# A helical minibinder for a HEAT repeat protein from Aquisalinus

A tyrosine offers its aromatic ring at one end of the binding site on this target, a HEAT repeat domain-containing protein from Aquisalinus. From there the surface runs past hydrophobic side chains and an arginine to an acidic pair, a histidine and a phenylalanine.

Target sequence: MLTDGWTKSEAEAILAGDNRTEMAQTLIAVTMSPPDLDWAQEICIRFARHEDDYLRGNAILGFGHIARVLGALDRKRVSPIVTAALSDPSPFVRSHAESACEDLAHFLGWPTRQAS

Starting binder: MDESEEEERKEKIEEIIKELKTILKPLEKEYVEVSSNPGNKDVAIRLDKIMKAIAYAIQDLEELIR

The predicted pose of the binder on its target:
């Protein structure tokens, strides 16, 4: 389990493993307390395609959390991912995509259903 | 002049913002702990909704006194 005062290296080691519970814990912790934008959003981008819908959905929600905490995201990379998640086969992921869209609109001013 | 009243109102609202940020921190800590287990996902969703409501209130108050 990831503990307070964790490092990026500790988080990366867990995320590179195969323990789904520890990976979920780590993903959620890094998006609630992101040490820097580029690193945290890259983790969410990586996990947004994961086969496990709990990991995938929390990565999508994690974009919203990063917006709340850091007030910024890479719109070109992140907006298409969140938009696609609104049509994800998992209702858990779809619900989290809707919550993330609300955060992105509120904190960053992004339109959430914009066609490219 | 109403400038003094406006400044007093801003100071009161700034104090409320500080209190909300203080309340939000232990909720965020609880959220991380609860969310670590997928079996708690319904509770985690409820906690996130509460945290979101507080975060939005903070930003709206900040905008009000900008």

The tyrosine is the target's Tyr54, and the 66-residue binder meets the site with two helices and their connecting loop. Every structure and outcome here is computed, and none is measured. Mutations always belong to the binder, and each candidate is built from and compared with the best design so far, the incumbent.

## Ser36Leu and Lys41Arg

Ser36, in helix 1, lies against target Gln25, and Lys41, in helix 2, against target Phe92. The candidate's predicted interaction loses strength against the incumbent. Both contacts persist and Arg41 also reaches target Tyr54, but binder Lys29 loses its salt bridge to target Asp4, which may contribute to the decline.

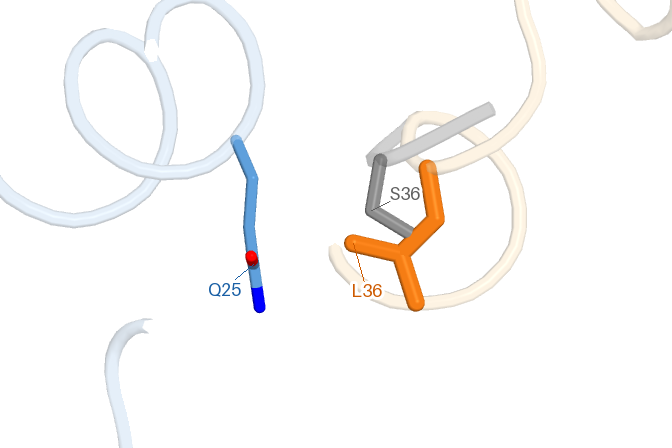
Ser36Leu beside target Gln25, with the old side chain gray, the new one orange and the target blue. Only one of the repeated predictions is pictured each time, with dashes for its possible hydrogen bonds; the text goes by what most predictions agree on, which may be fewer bonds.

## Lys29Gln, Val32Leu, Ser36Lys and Asp48Asn

Lys29 pairs with target Asp4, Val32 touches target Ala29 and Met32, and Ser36 meets Gln25. In helix 2, Asp48 bonds to target His65 and Arg68. The prediction flags a possible affinity loss. Leu32 shifts toward target Gln25 and Ile28, Lys36 adds Met1, and Asn48 turns to Leu61 and Ser99. These contacts may not repay the salt bridges lost at positions 29 and 48.

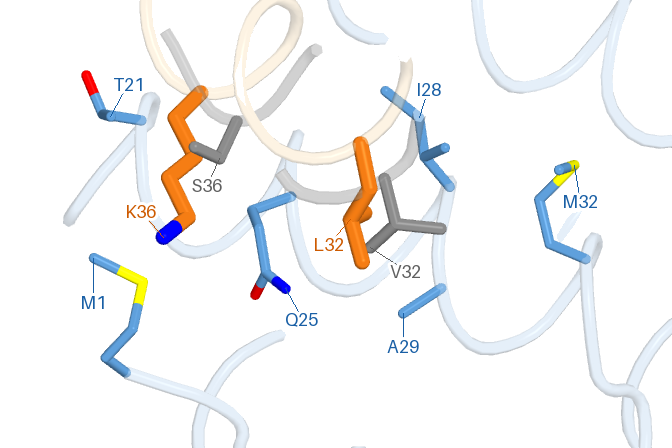
Val32Leu and Ser36Lys with target Met1, Gln25, Ile28, Ala29 and Met32.

## Ser36Lys, Lys41Arg, Ala55Ser and Gln59Phe

Ser36 and Lys41 touch target Gln25 and Phe92, respectively. Farther along helix 2, Ala55 grazes target Arg68 and Phe107, and Gln59 meets Phe107 and hydrogen-bonds to His106. With these mutations, predicted binding improves, and the candidate becomes the incumbent. Lys36 adds target Met1, Arg41 moves to Tyr54, and Phe59 lies against His106 and Phe107, while binder Asp60 gains a hydrogen bond to His106. Aromatic packing plausibly helps, although no mutation is isolated.

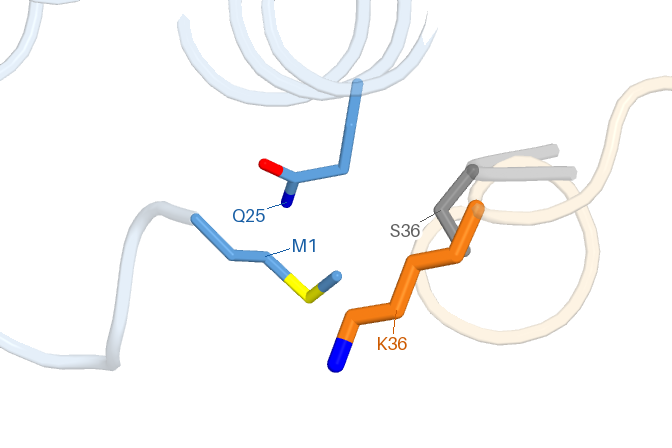
Ser36Lys with target Met1 and Gln25.

## Arg41Trp, Asp48Trp, Lys52Tyr and Tyr56Arg

Along helix 2, Arg41 touches target Tyr54, Asp48 and Lys52 pair with target Arg68 and Glu102, and Tyr56 hydrogen-bonds to Glu102 and Asp103. The modelled interaction loses much of its strength. No reliable binding pose emerges, perhaps because bulky rings replace both salt-bridging residues.

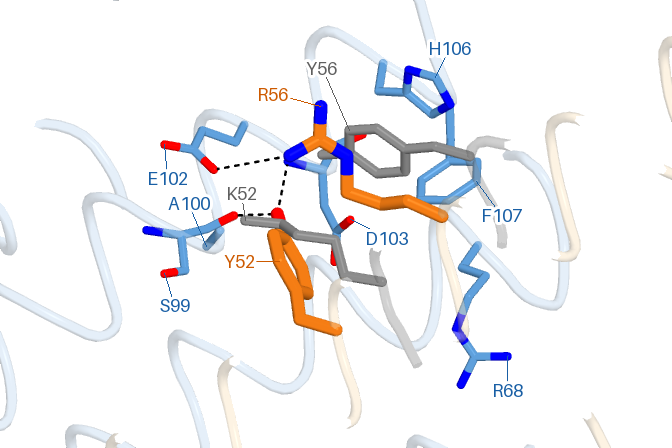
Lys52Tyr and Tyr56Arg with target Arg68, Glu102, Asp103, His106 and Phe107.

## Ser35Ala, Arg41Lys, Tyr56His and Leu64Ala

Ser35, in helix 1, touches target Ile28, Arg41 meets Tyr54, and Tyr56 sits among target Glu102, Asp103, His106 and Phe107. Leu64 has no steady partner. A possible affinity gain is predicted, and all four mutations carry forward. Ala35 makes a backbone hydrogen bond with target Tyr54, Lys41 returns to Phe92, and His56 bonds to both Asp103 and His106. The smaller polar ring may fit better, though the credit cannot be divided.

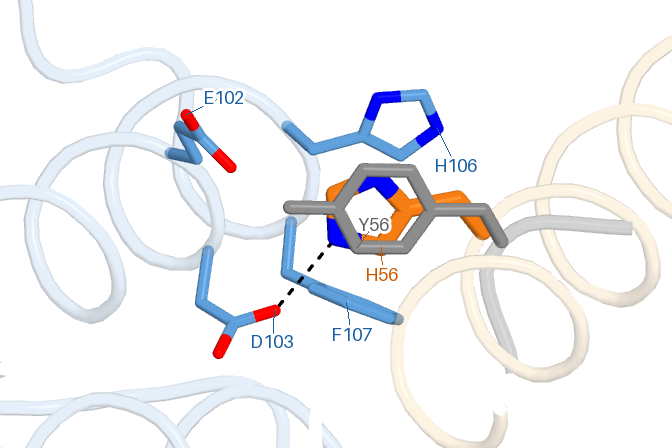
Tyr56His with target Glu102, Asp103, His106 and Phe107.

## Ala35Lys, Asn37Ser, Ile45Val and Asp60Asn

Ala35 bonds to target Tyr54, which the loop's Asn37 grazes. In helix 2, Ile45 rests on target Phe92 and His96, and Asp60 bonds to His106. If these mutations were made, binding would be expected to suffer severely. The binder finds no dependable placement. Lysine may be too long for position 35, but the cause is unresolved.

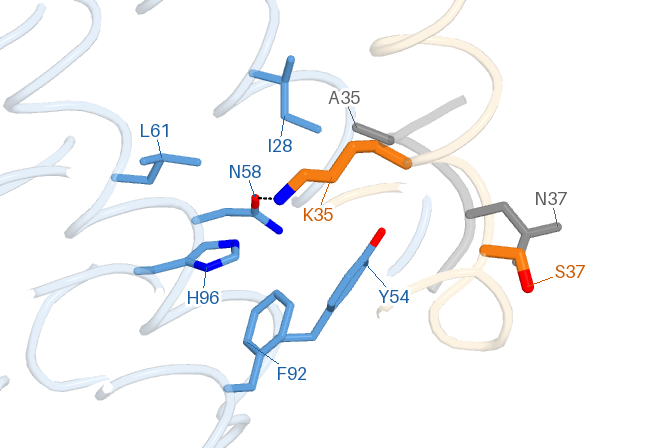
Ala35Lys and Asn37Ser with target Ile28, Tyr54 and Asn58.

## Lys36Leu and Ser55Trp

Lys36 lies against target Gln25, and Ser55 against target Arg68. The computed interaction is weaker than the incumbent's. Leu36 adds target Thr21 and Trp55 stays on Arg68, while contacts elsewhere with target Met32, His65 and His96 give way to others. Hydrophobic groups may gain little beside these polar partners, but the contacts offer no clear explanation.

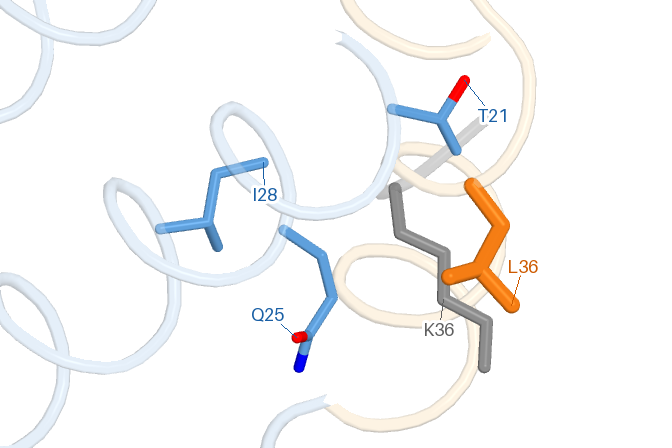
Lys36Leu with target Thr21, Gln25 and Ile28.

## Asp48Ala and Glu63Gln

Asp48 touches target Leu61, hydrogen-bonds to His65 and forms a salt bridge with Arg68. Glu63, late in helix 2, has no steady partner. The prediction flags a possible affinity gain, making this the incumbent. Ala48 only brushes the target and Gln63 stays clear. However, binder Glu28 now pairs with target Arg68, and binder Tyr31 hydrogen-bonds to target Asn58. A small residue at 48 may let helix 1 settle better, so a salt bridge can be dispensable when another residue takes over its partner.

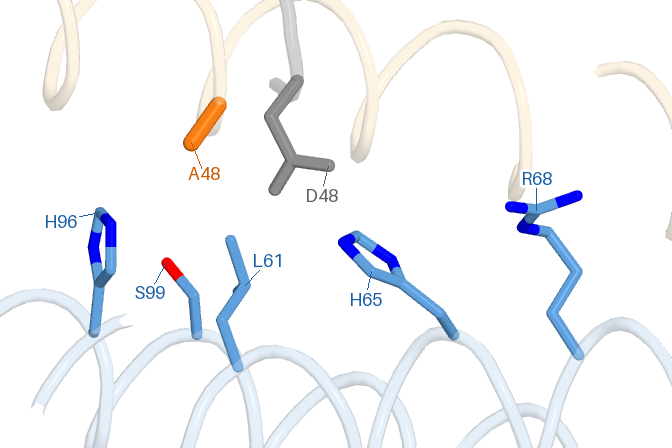
Asp48Ala with target Leu61, His65, Arg68 and His96.

## Glu28Arg, Tyr31Trp, Ala35Ser and Pro38Phe

In helix 1, Glu28 pairs with target Arg68, and Tyr31 hydrogen-bonds to target Asn58 and His96. Ala35 and the loop's Pro38 touch target Tyr54. With these mutations, predicted binding is compromised. Arg28 faces a like charge and Trp31 lacks the tyrosine's hydrogen bonds. These costs probably outweigh Ser35's backbone bond to Tyr54 and Phe38's added reach to target Arg20, Thr21 and Ala24.

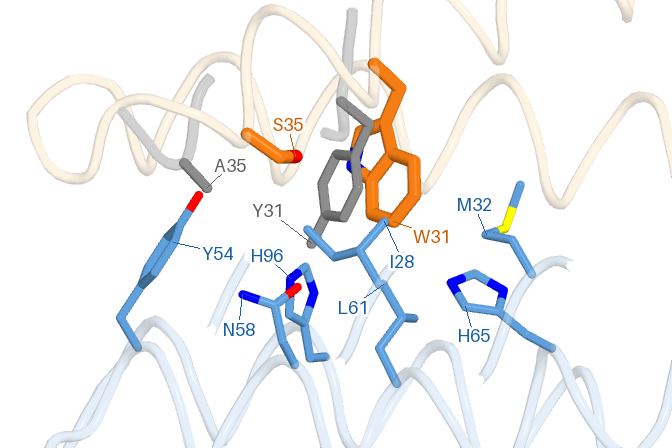
Tyr31Trp and Ala35Ser with target Ile28, Met32, Tyr54, Asn58 and His96.

## Val32Asn, Pro38Phe, Lys41Val and Phe59Lys

Val32 touches target Gln25 and Ile28, Pro38 meets Tyr54, Lys41 pairs with target Asp53, and Phe59 rests on His106 and Phe107. The predicted interaction weakens greatly. No convincing pose remains, possibly because a salt bridge and hydrophobic packing on both helices are removed together.

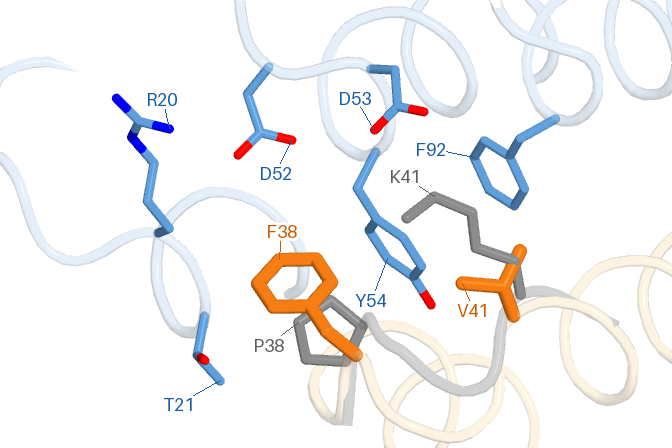
Lys41Val and Pro38Phe, overlaid on the incumbent's pose, with target Arg20, Asp53, Tyr54 and Phe92.

## Glu28Phe and Lys36Gln

Glu28 touches target Met32 and pairs with Arg68, while Lys36 meets target Thr21. The calculation flags a possible large affinity loss. Phe28 touches both partners but cannot form the salt bridge. Gln36 gains a hydrogen bond to target Gln25 as binder Val32 loses its own, and binder Ala35 leaves Tyr54. The missing charge pair and looser helix 1 may both matter.

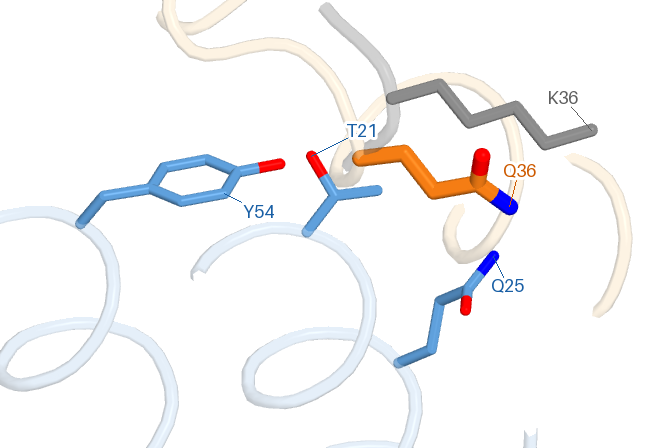
Lys36Gln with target Thr21, Gln25 and Tyr54.

## Ala44Arg and Asp60Gln

In helix 2, Ala44 nestles against target Tyr54 and Phe92, and Asp60 bonds to target His106. If these mutations were made, binding would be expected to deteriorate sharply. The complex has no reliable arrangement. Arginine probably crowds the two rings, although the change at 60 may contribute.

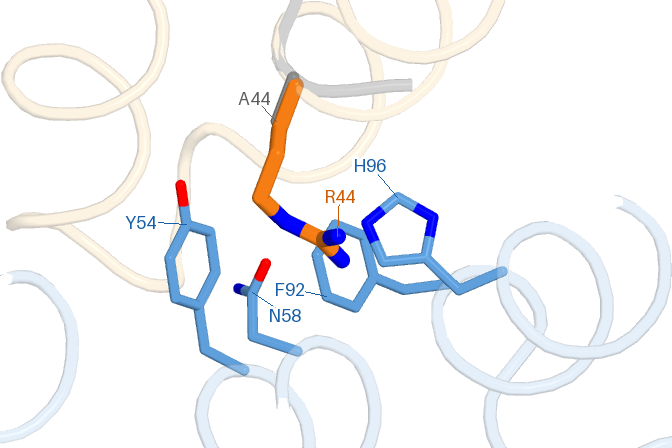
Ala44Arg, overlaid on the incumbent's pose, with target Tyr54, Asn58, Phe92 and His96.

## Lys52Val, Ser55Asn, His56Ser and Asp60Asn

Lys52 pairs with target Glu102, Ser55 grazes Arg68 and Phe107, and His56 and Asp60 bond to target Asp103 and His106, respectively. The modelled interaction falls far below the incumbent's in strength. Its geometry is uncertain, but valine and serine seem too short to reach the acidic pair, and valine offers no complementary charge.

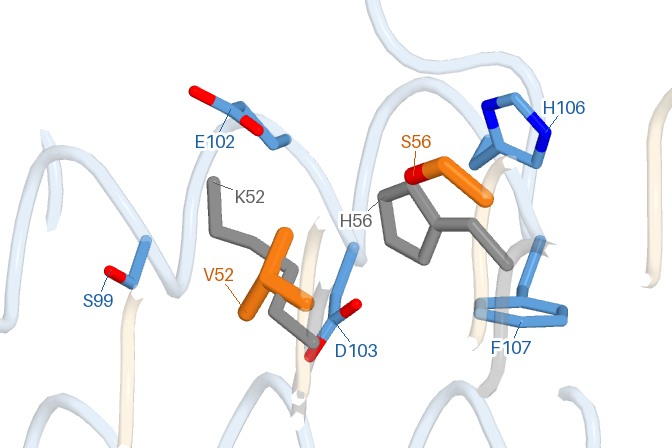
His56Ser and Lys52Val with target Ser99, Glu102, Asp103 and His106.

## Ala35Ser, Ile45Ser, Lys52Phe and His56Lys

Ala35 touches target Tyr54, Ile45 meets Phe92 and Ser95, and Lys52 and His56 engage the target's acidic pair. A possible large affinity loss is predicted. No trustworthy pose results, which suggests that a lysine at 56 cannot offset losing the original charge pair, the histidine ring and the isoleucine's packing.

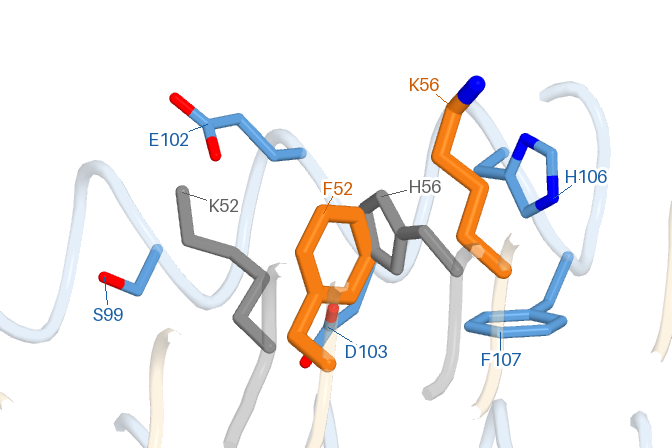
Lys52Phe and His56Lys with target Glu102, Asp103, His106 and Phe107.

## Val32Thr, Glu33Val, Ala35Ser and Asp60His

Val32 rests on target Gln25 and Ile28, and its neighbor Glu33 grazes target Met1 and Gln25. Ala35 touches target Tyr54, and Asp60 bonds to His106. With these mutations, predicted binding is badly compromised. Thr32 and Ser35 only skim their partners, Val33 has none, and His60 touches His106 without the hydrogen bond. Polar groups at 32 and 35 may together loosen helix 1.

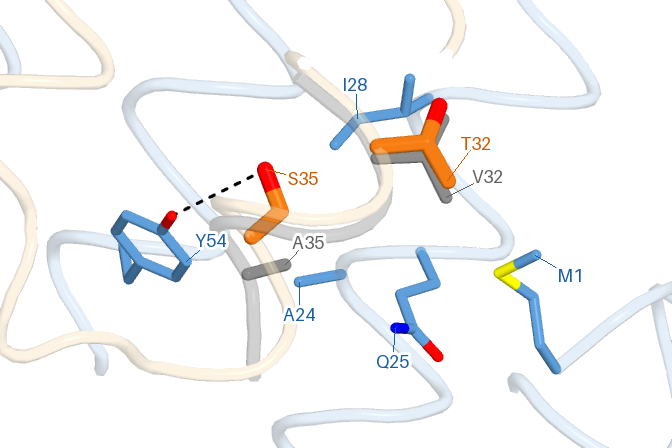
Ala35Ser and Val32Thr with target Gln25, Ile28 and Tyr54.

## Val32Gln, Lys52Tyr, His56Asn and Asp60Leu

Val32 meets target Gln25 and Ile28, while Lys52, His56 and Asp60 bond in turn to target Glu102, Asp103 and His106. The computed interaction loses a great deal of strength. The binder cannot be placed with confidence, plausibly because this whole row of polar contacts is disturbed.

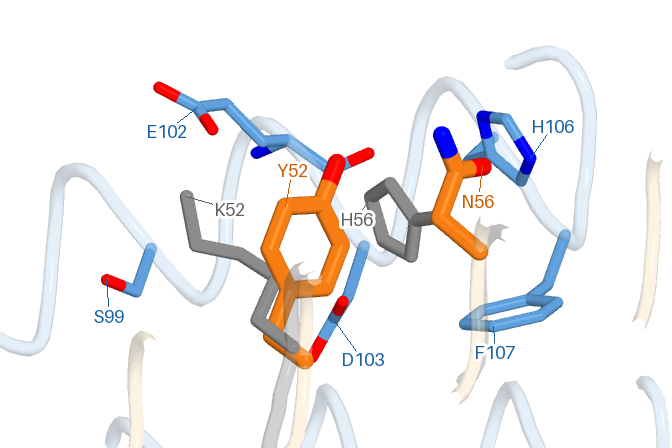
Lys52Tyr and His56Asn, overlaid on the incumbent's pose, with target Glu102, Asp103 and His106.

## Glu28Gln, Val34Ser, Ile45Leu and Ala48Thr

In helix 1, Glu28 pairs with target Arg68 and Val34 grazes Tyr54. Ile45 touches target Phe92 and Ser95, and Ala48 brushes Leu61 and His96. The prediction suggests little change in affinity, and the incumbent stays. Gln28 keeps target Met32 without the salt bridge, Leu45 keeps Phe92, and Thr48 sits closer to its partners. That packing may compensate for the lost charge pair.

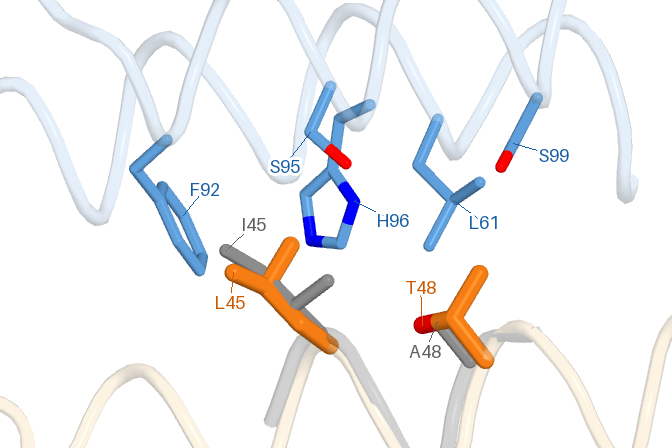
Ile45Leu and Ala48Thr with target Leu61, Phe92, Ser95 and His96.

## Glu28Leu and Lys41Ser

Glu28 pairs with target Arg68, and Lys41 pairs with target Asp53 while lying along Tyr54 and Phe92. If these mutations were made, binding would be expected to weaken drastically. No reliable pose is found. Removing both salt bridges along with lysine's packing is a likely cause.

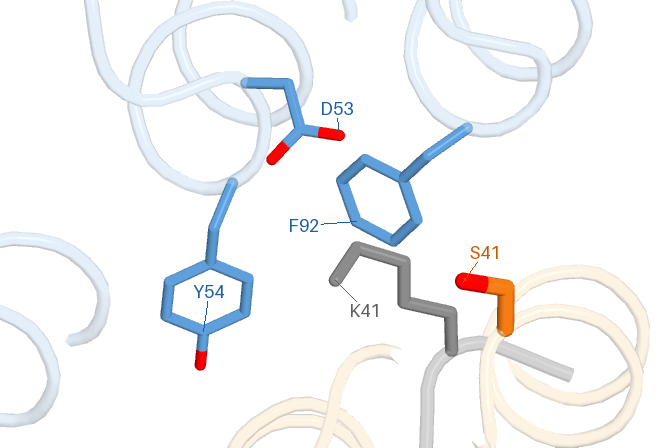
Lys41Ser with target Asp53, Tyr54 and Phe92.

## The final design and what the target favors

The best design is the Asp48Ala and Glu63Gln candidate, which inherits Ser35Ala, Ser36Lys, Ala55Ser, Tyr56His, Gln59Phe and Leu64Ala, with lysine restored at 41. Its predicted binding is far better than the starting binder's, and its interface is modelled with confidence.

Final binder: MDESEEEERKEKIEEIIKELKTILKPLEKEYVEVAKNPGNKDVAIRLAKIMKAISHAIFDLEQAIR

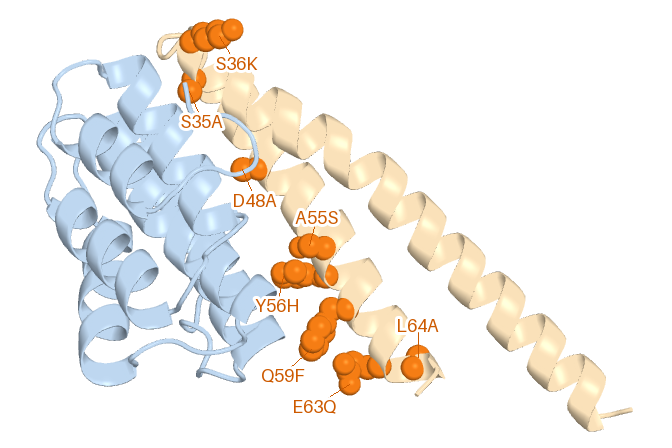
The final complex, with the target pale blue, the binder pale orange and side chains that differ from the start as orange spheres.

Around target Tyr54 and Phe92, the predictions favor compact nonpolar binder residues (Ala35, Pro38 and Ala44), an aliphatic side chain at 45, and a long, positive one at 41, where lysine reaches target Asp53. In the middle, they favor binder Tyr31 for both packing and hydrogen bonds, Val32 against target Ile28, Met51 against target Met32, and a small, uncharged residue at 48. Binder Glu28 complements target Arg68, although glutamine is tolerated in one combination. At the far end, they favor a positive charge at 52 for target Glu102, a hydrogen-bonding ring at 56 for Asp103, an aromatic ring at 59 for His106 and Phe107, and aspartate at 60 for His106.

The predictions disfavor candidates with long side chains at 35 or 44, positive or hydrophobic ones at 28, polar ones at 32, or the loss of the polar contacts at 52, 56 and 60. Because the mutations come in groups, each of these preferences remains an inference.